# Side-chain substitutions in a minibinder against an Erythrobacter NADAR family protein

Target sequence: MIQFPASPEITEVDLPKAHNFATFHPFIKGVFSQWHPTPFEVEERQYSCAEQYMMLAKAALFEDFEMARKIAASDDPAVQKRLGASVSNFDGEVWHRWRVHIVYTANRAKFAQNRGAMRQLKNTTPAMLVEANPRDWNWGNGLHIDDPANQKPKEWKGTNLLGRVLTLIREQGAIQT

Starting binder sequence: MLEAARRAARSMPESDKRVFIAHYRERFGDDDDISIERFMEFLQAMSESDDFSLPTREYFAALAEDLAKDNGLKLP

A model of the two together, with the target as the first chain:
Amino acid sequence: MIQFPASPEITEVDLPKAHNFATFHPFIKGVFSQWHPTPFEVEERQYSCAEQYMMLAKAALFEDFEMARKIAASDDPAVQKRLGASVSNFDGEVWHRWRVHIVYTANRAKFAQNRGAMRQLKNTTPAMLVEANPRDWNWGNGLHIDDPANQKPKEWKGTNLLGRVLTLIREQGAIQT
Amino acid sequence: MLEAARRAARSMPESDKRVFIAHYRERFGDDDDISIERFMEFLQAMSESDDFSLPTREYFAALAEDLAKDNGLKLP
């Protein structure tokens, strides 16, 4: 079962902010997507994609061990997402507090362990990454990939948490190596 | 529309209410003059947000649909 520290190590306040960037790199698919098949390991457990880790962490956070087993047994991110939506004893405030830490933990491992993906991430410098997803106002910016407003943060509808997490990981990797 | 957001929140658990209002302020601040179309779009986005339980998500979808019907508008 995924183990949680006493408090989140990274929250939204720690993430890069759009007003500090001059250019933006929108994406909807490929290595930056939570659904992209990209194996990685966290604490000696294997994951098929970042979505699997995210949904397993949700199940662990709310102690839904039956759902955790089902999510672990599936490599299909659509199945993982549906199972995660049905996790018992869900508390939105608890999830909101932990969701950035969880997604950061998965993507830090994913990009550290997959050199081709890390190269693609580094190649987006100096832009902020932007998940251009019209249906997702949390992880994405709420806009379609073809919308010219992707270059205009004041026109975004969502907070782009995934794009900001990936941008942080890119910048942390640049410092280390 | 902050008043409308508070009326919408009245029917949900207290923790979901706080999360919903936080999302509203995150996007719109204290702006009370957003259009009905923008508020319907916001409700649609909340109906798909992983910050809410499935019953609360269903409530947001139903509310967006009712507002569209009551105002002669179509959902995005």

The site on this NADAR family protein combines a helical patch (E93, W95, H96, R99) with loops carrying R135, W137, N138, W139 and K157. The 76-residue binder meets it through helices 2 and 3, the following loop and helix 4. All structures and binding changes described here come from computational prediction, not measurement. Each mutant is made from, and compared with, the best design so far, called the working design.

## S to A at position 15, D to N at position 51

Checked in silico, this pair looks like a wash. In helix 2, A15 only grazes target E93, which serine rested against. In the loop, N51 trades a salt bridge to target R99 and a hydrogen bond to target H96 for a hydrogen bond to R99. Binder D50 takes over the salt bridge, perhaps compensating.

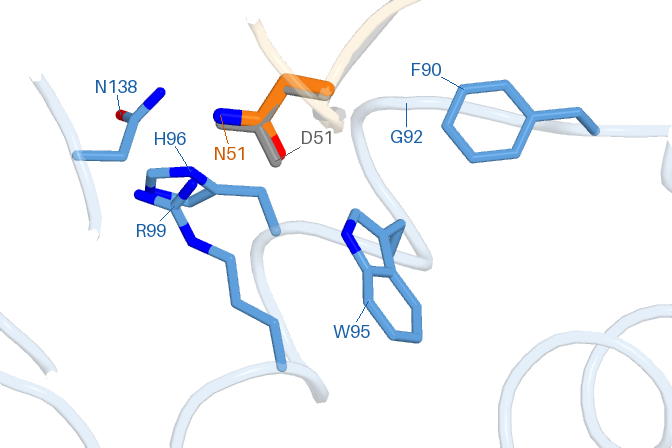
D to N at binder position 51, with the old side chain gray, the new one orange and target residues, including H96 and R99, blue. In every panel, a dashed line is a polar contact in that particular model; some don't hold up in repeat predictions, and the text doesn't count them.

## V to N at position 19, E to K at position 26

Against the target, this mutant is predicted to perform on par with the working design. Both helix 2 positions loosen their contacts, N19 with target G92 and E93, and K26 with target T159. Lysine removes a negative charge beside target E12 but forms no salt bridge.

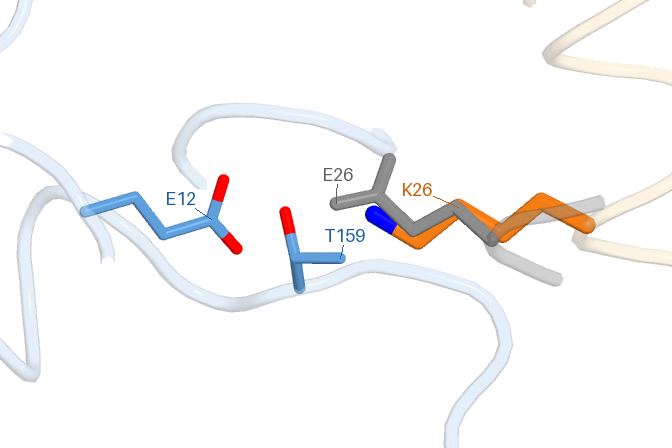
E to K at binder position 26, with target E12 and T159.

## R to N at position 18, F to L at position 42

With these substitutions, predicted binding is compromised. N18 keeps a hydrogen bond to target E93 but cannot reproduce arginine's salt bridge. In helix 3, L42 still meets target W137, though without an aromatic ring. Either change could be responsible.

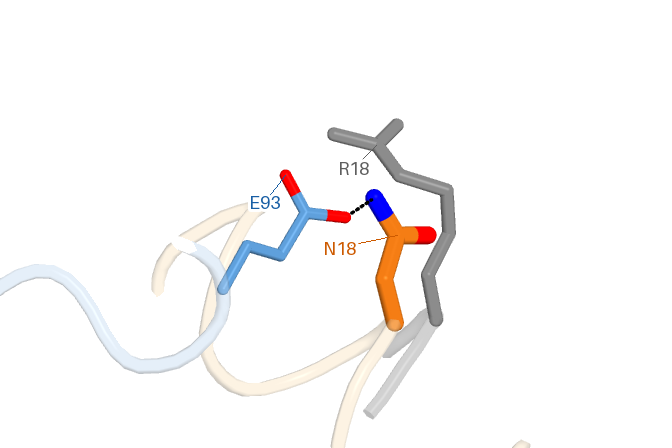
R to N at binder position 18, with target E93.

## R to H at position 27, D to S at position 51

In silico, this pair looks like an upgrade, and it becomes the working design. H27, in helix 2, retains arginine's contacts with target W137 and K157 but loses the bond to the target W156 backbone. S51 hydrogen-bonds to target R99 and N138, while binder D50 gains a salt bridge to R99 and a bond to N138. A small neutral neighbour may suit D50, although the two substitutions share the credit.

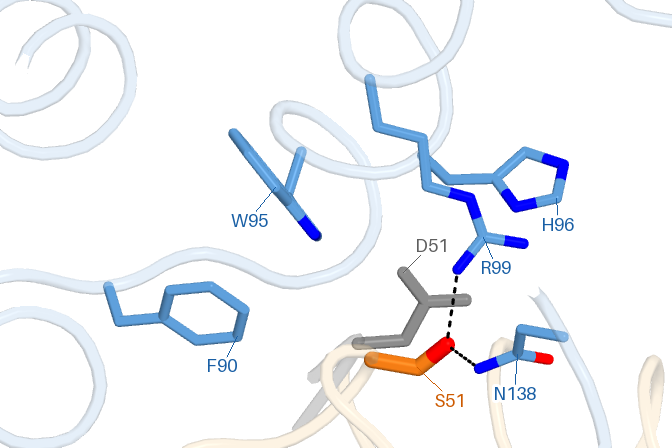
D to S at binder position 51, with target H96, R99 and N138.

## H to L at position 23, A to S at position 45

This mutant is modelled to bind about as well as the working design and is not retained. In helix 2, histidine only brushed target N138, whereas L23 lies against target H96. In helix 3, S45 keeps alanine's contact with target W137 and adds hydrogen bonds to the backbone of R135 and W137. Binder D50 loses its salt bridge, possibly offsetting these gains.

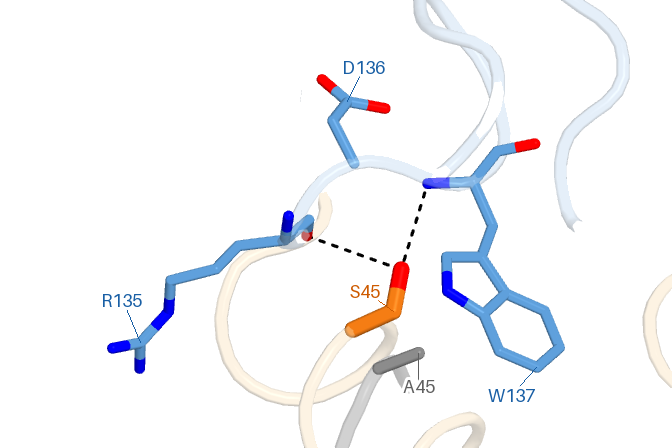
A to S at binder position 45, with target R135, D136 and W137.

## E to F at position 26, F to M at position 42

If these substitutions were made, binding would be expected to suffer severely. F26 stays against target T159 and removes the like-charge pairing with target E12, while M42 still reaches target W137. The contacts explain little, though flexible methionine may support the tryptophan less well than a rigid ring does.

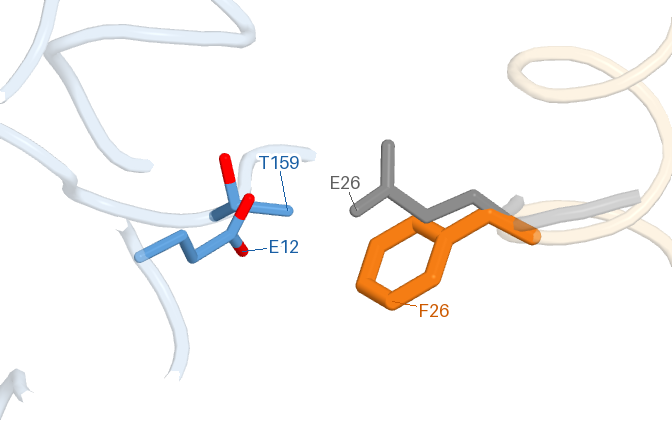
E to F at binder position 26, with target E12 and T159.

## F to I at position 52, S to A at position 53

Computationally, this pair looks like a large downgrade. Both loop positions merely skim target F90 before and after, so their direct contacts offer no explanation. Binder S51 loses its bond to target N138, suggesting that the original residues may help shape the loop.

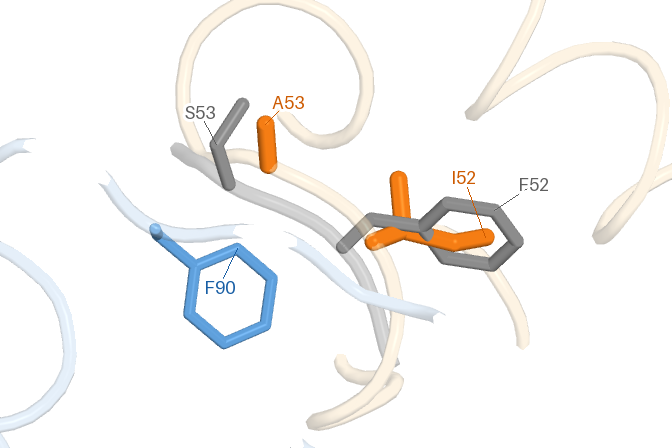
F to I at binder position 52 and S to A at position 53, with target F90.

## E to P at position 3, H to Q at position 23

This mutant is predicted to outperform the working design and replaces it. Position 3, in helix 1, stays off the interface with either residue. Q23 rests against target H96 and hydrogen-bonds to target N138, which histidine hardly reached, while binder S49 and D50 give up their bonds to N138. Glutamine's flexible amide is the likelier contributor, but its effect is not isolated.

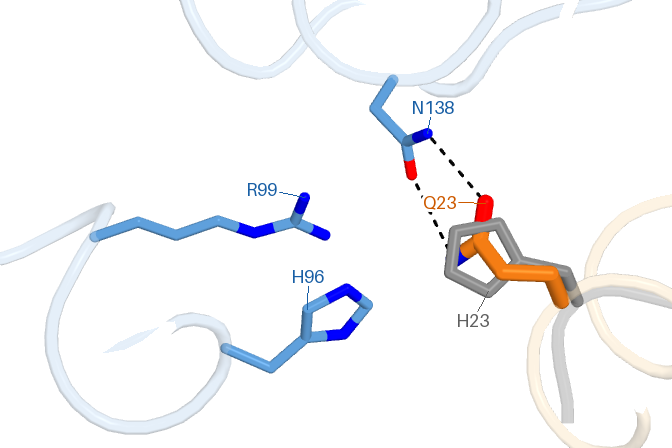
H to Q at binder position 23, with target H96, R99 and N138.

## R to F at position 18, E to K at position 41

Predicted binding is heavily compromised by this pair. F18 still touches target E93 but forms no salt bridge. In helix 3, K41 loses glutamate's salt bridge to target K157 and most of its contact with target W137. Removing both ion pairs plausibly explains the decline.

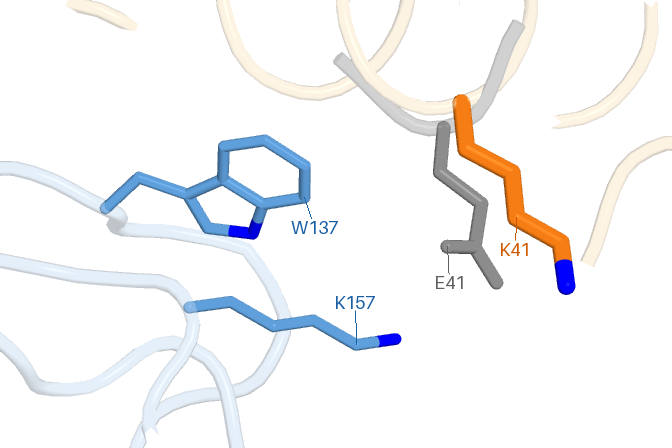
E to K at binder position 41, with target W137 and K157.

## S to D at position 15, E to H at position 41

Checked in silico, these substitutions look like a major downgrade. D15 brings a negative charge near target D91 and E93, where serine made only slight contact. H41 scarcely reaches target W137 or K157, and the salt bridge is gone. Both changes appear electrostatically unfavorable.

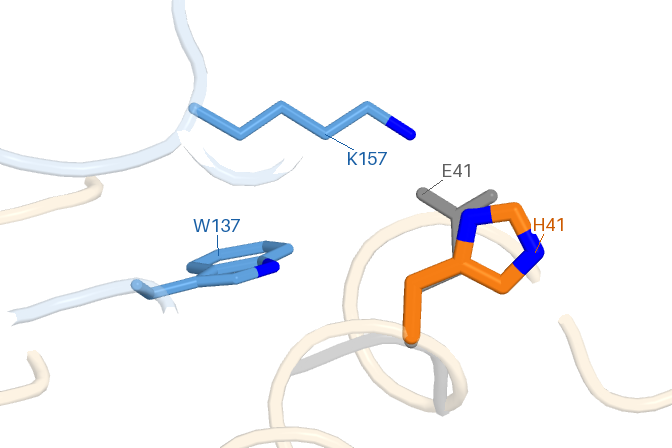
E to H at binder position 41, with target W137 and K157.

## A to I at position 45, D to N at position 50

This mutant is predicted to perform far worse than the working design. The bulkier I45 touches target R135 as well as W137, while binder E48 loses its close packing against R135. Aspartate at position 50 bonded to target W95, W139 and R99, but N50 keeps only glancing contacts. That network may need a carboxylate, though crowding by isoleucine could also contribute.

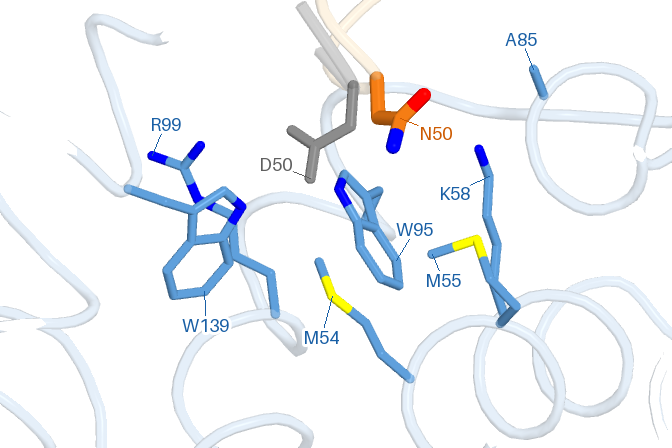
D to N at binder position 50, with target W95, R99 and W139.

## E to N at position 26, R to Y at position 57

With this pair, binding would probably be much weaker, according to the model. N26 nearly loses target T159, and Y57, in helix 4, makes no persistent contact. The substitutions remove like charges near target E12 and K58, respectively, so the contacts leave a decline this large unexplained.

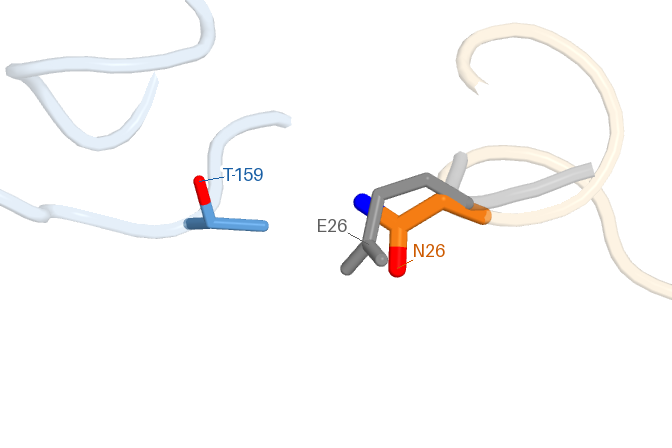
E to N at binder position 26, with target T159.

## R to L at position 18, F to R at position 52

In silico, this pair looks like a steep downgrade. The model cannot place the mutant reliably, so its contacts are unknown. Leucine cannot form the former salt bridge to target E93, and arginine puts a charge in place of the loop's aromatic ring near target F90.

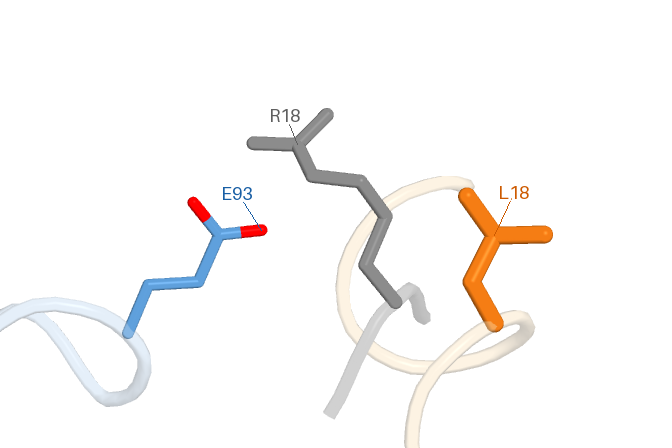
R to L at binder position 18, with target E93.

## A to S at position 45, R to Q at position 57

This mutant is computed to bind better and becomes the working design. S45 again adds hydrogen bonds to the backbone of target R135 and W137. Q57 lightly touches target A85 and removes a positive charge near target K58. Binder F28 and R38 join the contacts around W137, while D50 and S51 release target R99. Since serine brought no net gain alongside L23, the benefit may depend on Q57 or the surrounding sequence.

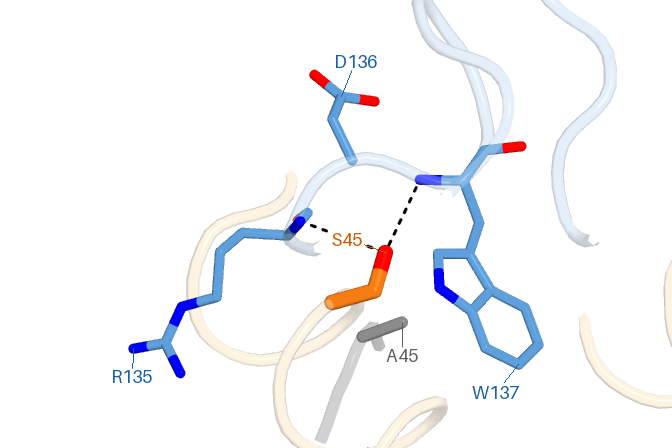
A to S at binder position 45, with target R135, D136 and W137.

## F to V at position 42, L to F at position 54

These substitutions are expected to compromise binding severely. No reliable bound arrangement emerges, so any explanation is tentative. Valine may be too short to cover target W137, and phenylalanine may crowd the spot in helix 4 where leucine contacted target A85 and shared a backbone hydrogen bond with it.

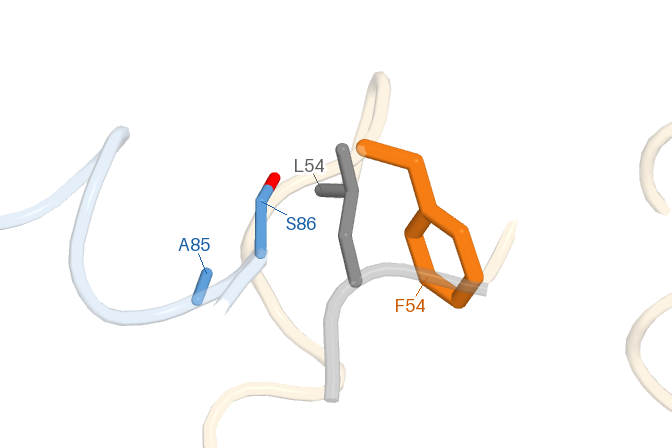
L to F at binder position 54, laid onto the earlier design's pose, with target A85 and S86.

## E to D at position 26, F to M at position 52

Checked computationally, this pair looks like a large step down. The shorter D26 loses target T159, while M52, like phenylalanine, only skirts target F90. Binder Q23 also loses contact with target H96, and binder R38 with target W137 and K157, suggesting a wider shift of the interface.

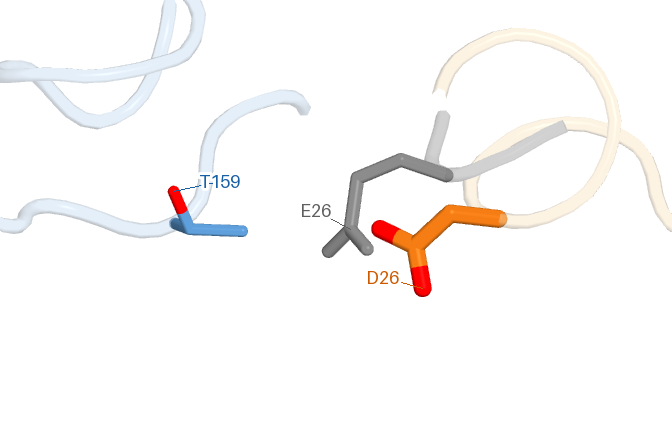
E to D at binder position 26, with target T159.

## A to R at position 22, E to R at position 26

This mutant is predicted to perform worse than the working design. In helix 2, R22 forms a salt bridge to target E93 where alanine had no lasting contact. R26 pairs with target E12 and hydrogen-bonds to T159, but approaches the positive target R99. That repulsion, with contacts lost by binder Q23 and R38, may outweigh the new bonds.

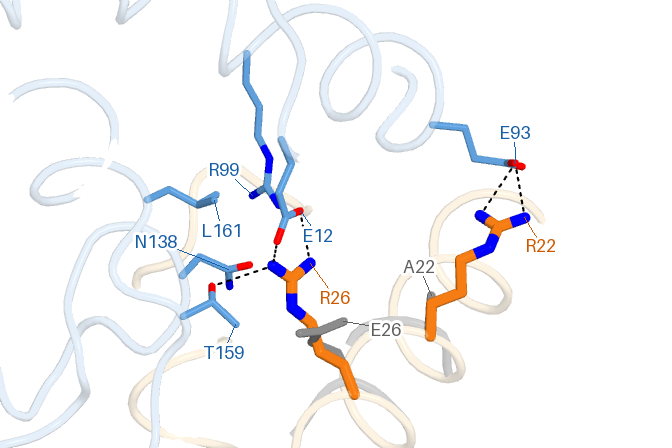
A to R at binder position 22 and E to R at position 26, with target E12, E93, R99 and T159.

## R to T at position 38, S to T at position 45

Predicted binding is essentially untouched by this pair, and the working design stands. In helix 3, T38 gives up most of arginine's contact with target W137 and K157. T45 loses serine's backbone bonds but sits against target R135 and W137, so packing may replace hydrogen bonding here.

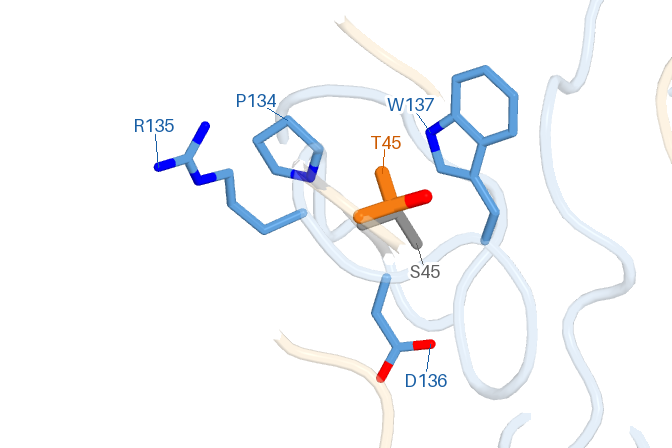
S to T at binder position 45, with target R135, D136 and W137.

## The final design and what the target favors

Final binder sequence: MLPAARRAARSMPESDKRVFIAQYREHFGDDDDISIERFMEFLQSMSESDSFSLPTQEYFAALAEDLAKDNGLKLP

The best design carries P3, Q23, H27, S45, S51 and Q57. It is predicted to bind far better than the starting design, with a confidently modelled interface.

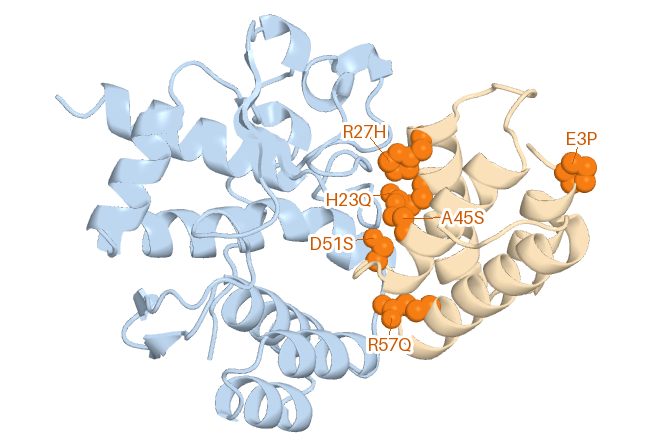
The final complex, with the target pale blue, the binder pale orange and side chains that differ from the start as orange spheres.

Because every substitution is tested in a pair, preferences at single positions remain inferences. The predictions favor surrounding target W137 with binder H27, F28, the aromatic F42 and a small residue at position 45, serine or threonine. They favor charged partners in binder R18 for target E93 and binder E41 for target K157, while binder E48 pairs with target R135, though it is never varied.

In the binder's loop, the predictions favor aspartate at position 50 against target W95 and W139, a small neutral polar residue at 51, and phenylalanine at 52 despite its slight target contact. They also favor glutamine at binder position 23, reaching target H96 and N138, leucine at 54 against target A85, and glutamine at 57 near target K58.

The changes to avoid, on these predictions, are replacing binder R18, E41, F42, D50 or F52, placing an acid at position 15, and adding bulk at 45 or 54. Binder E26 is best left alone despite its proximity to target E12, since only the mutant carrying lysine there holds level and none is predicted to improve binding.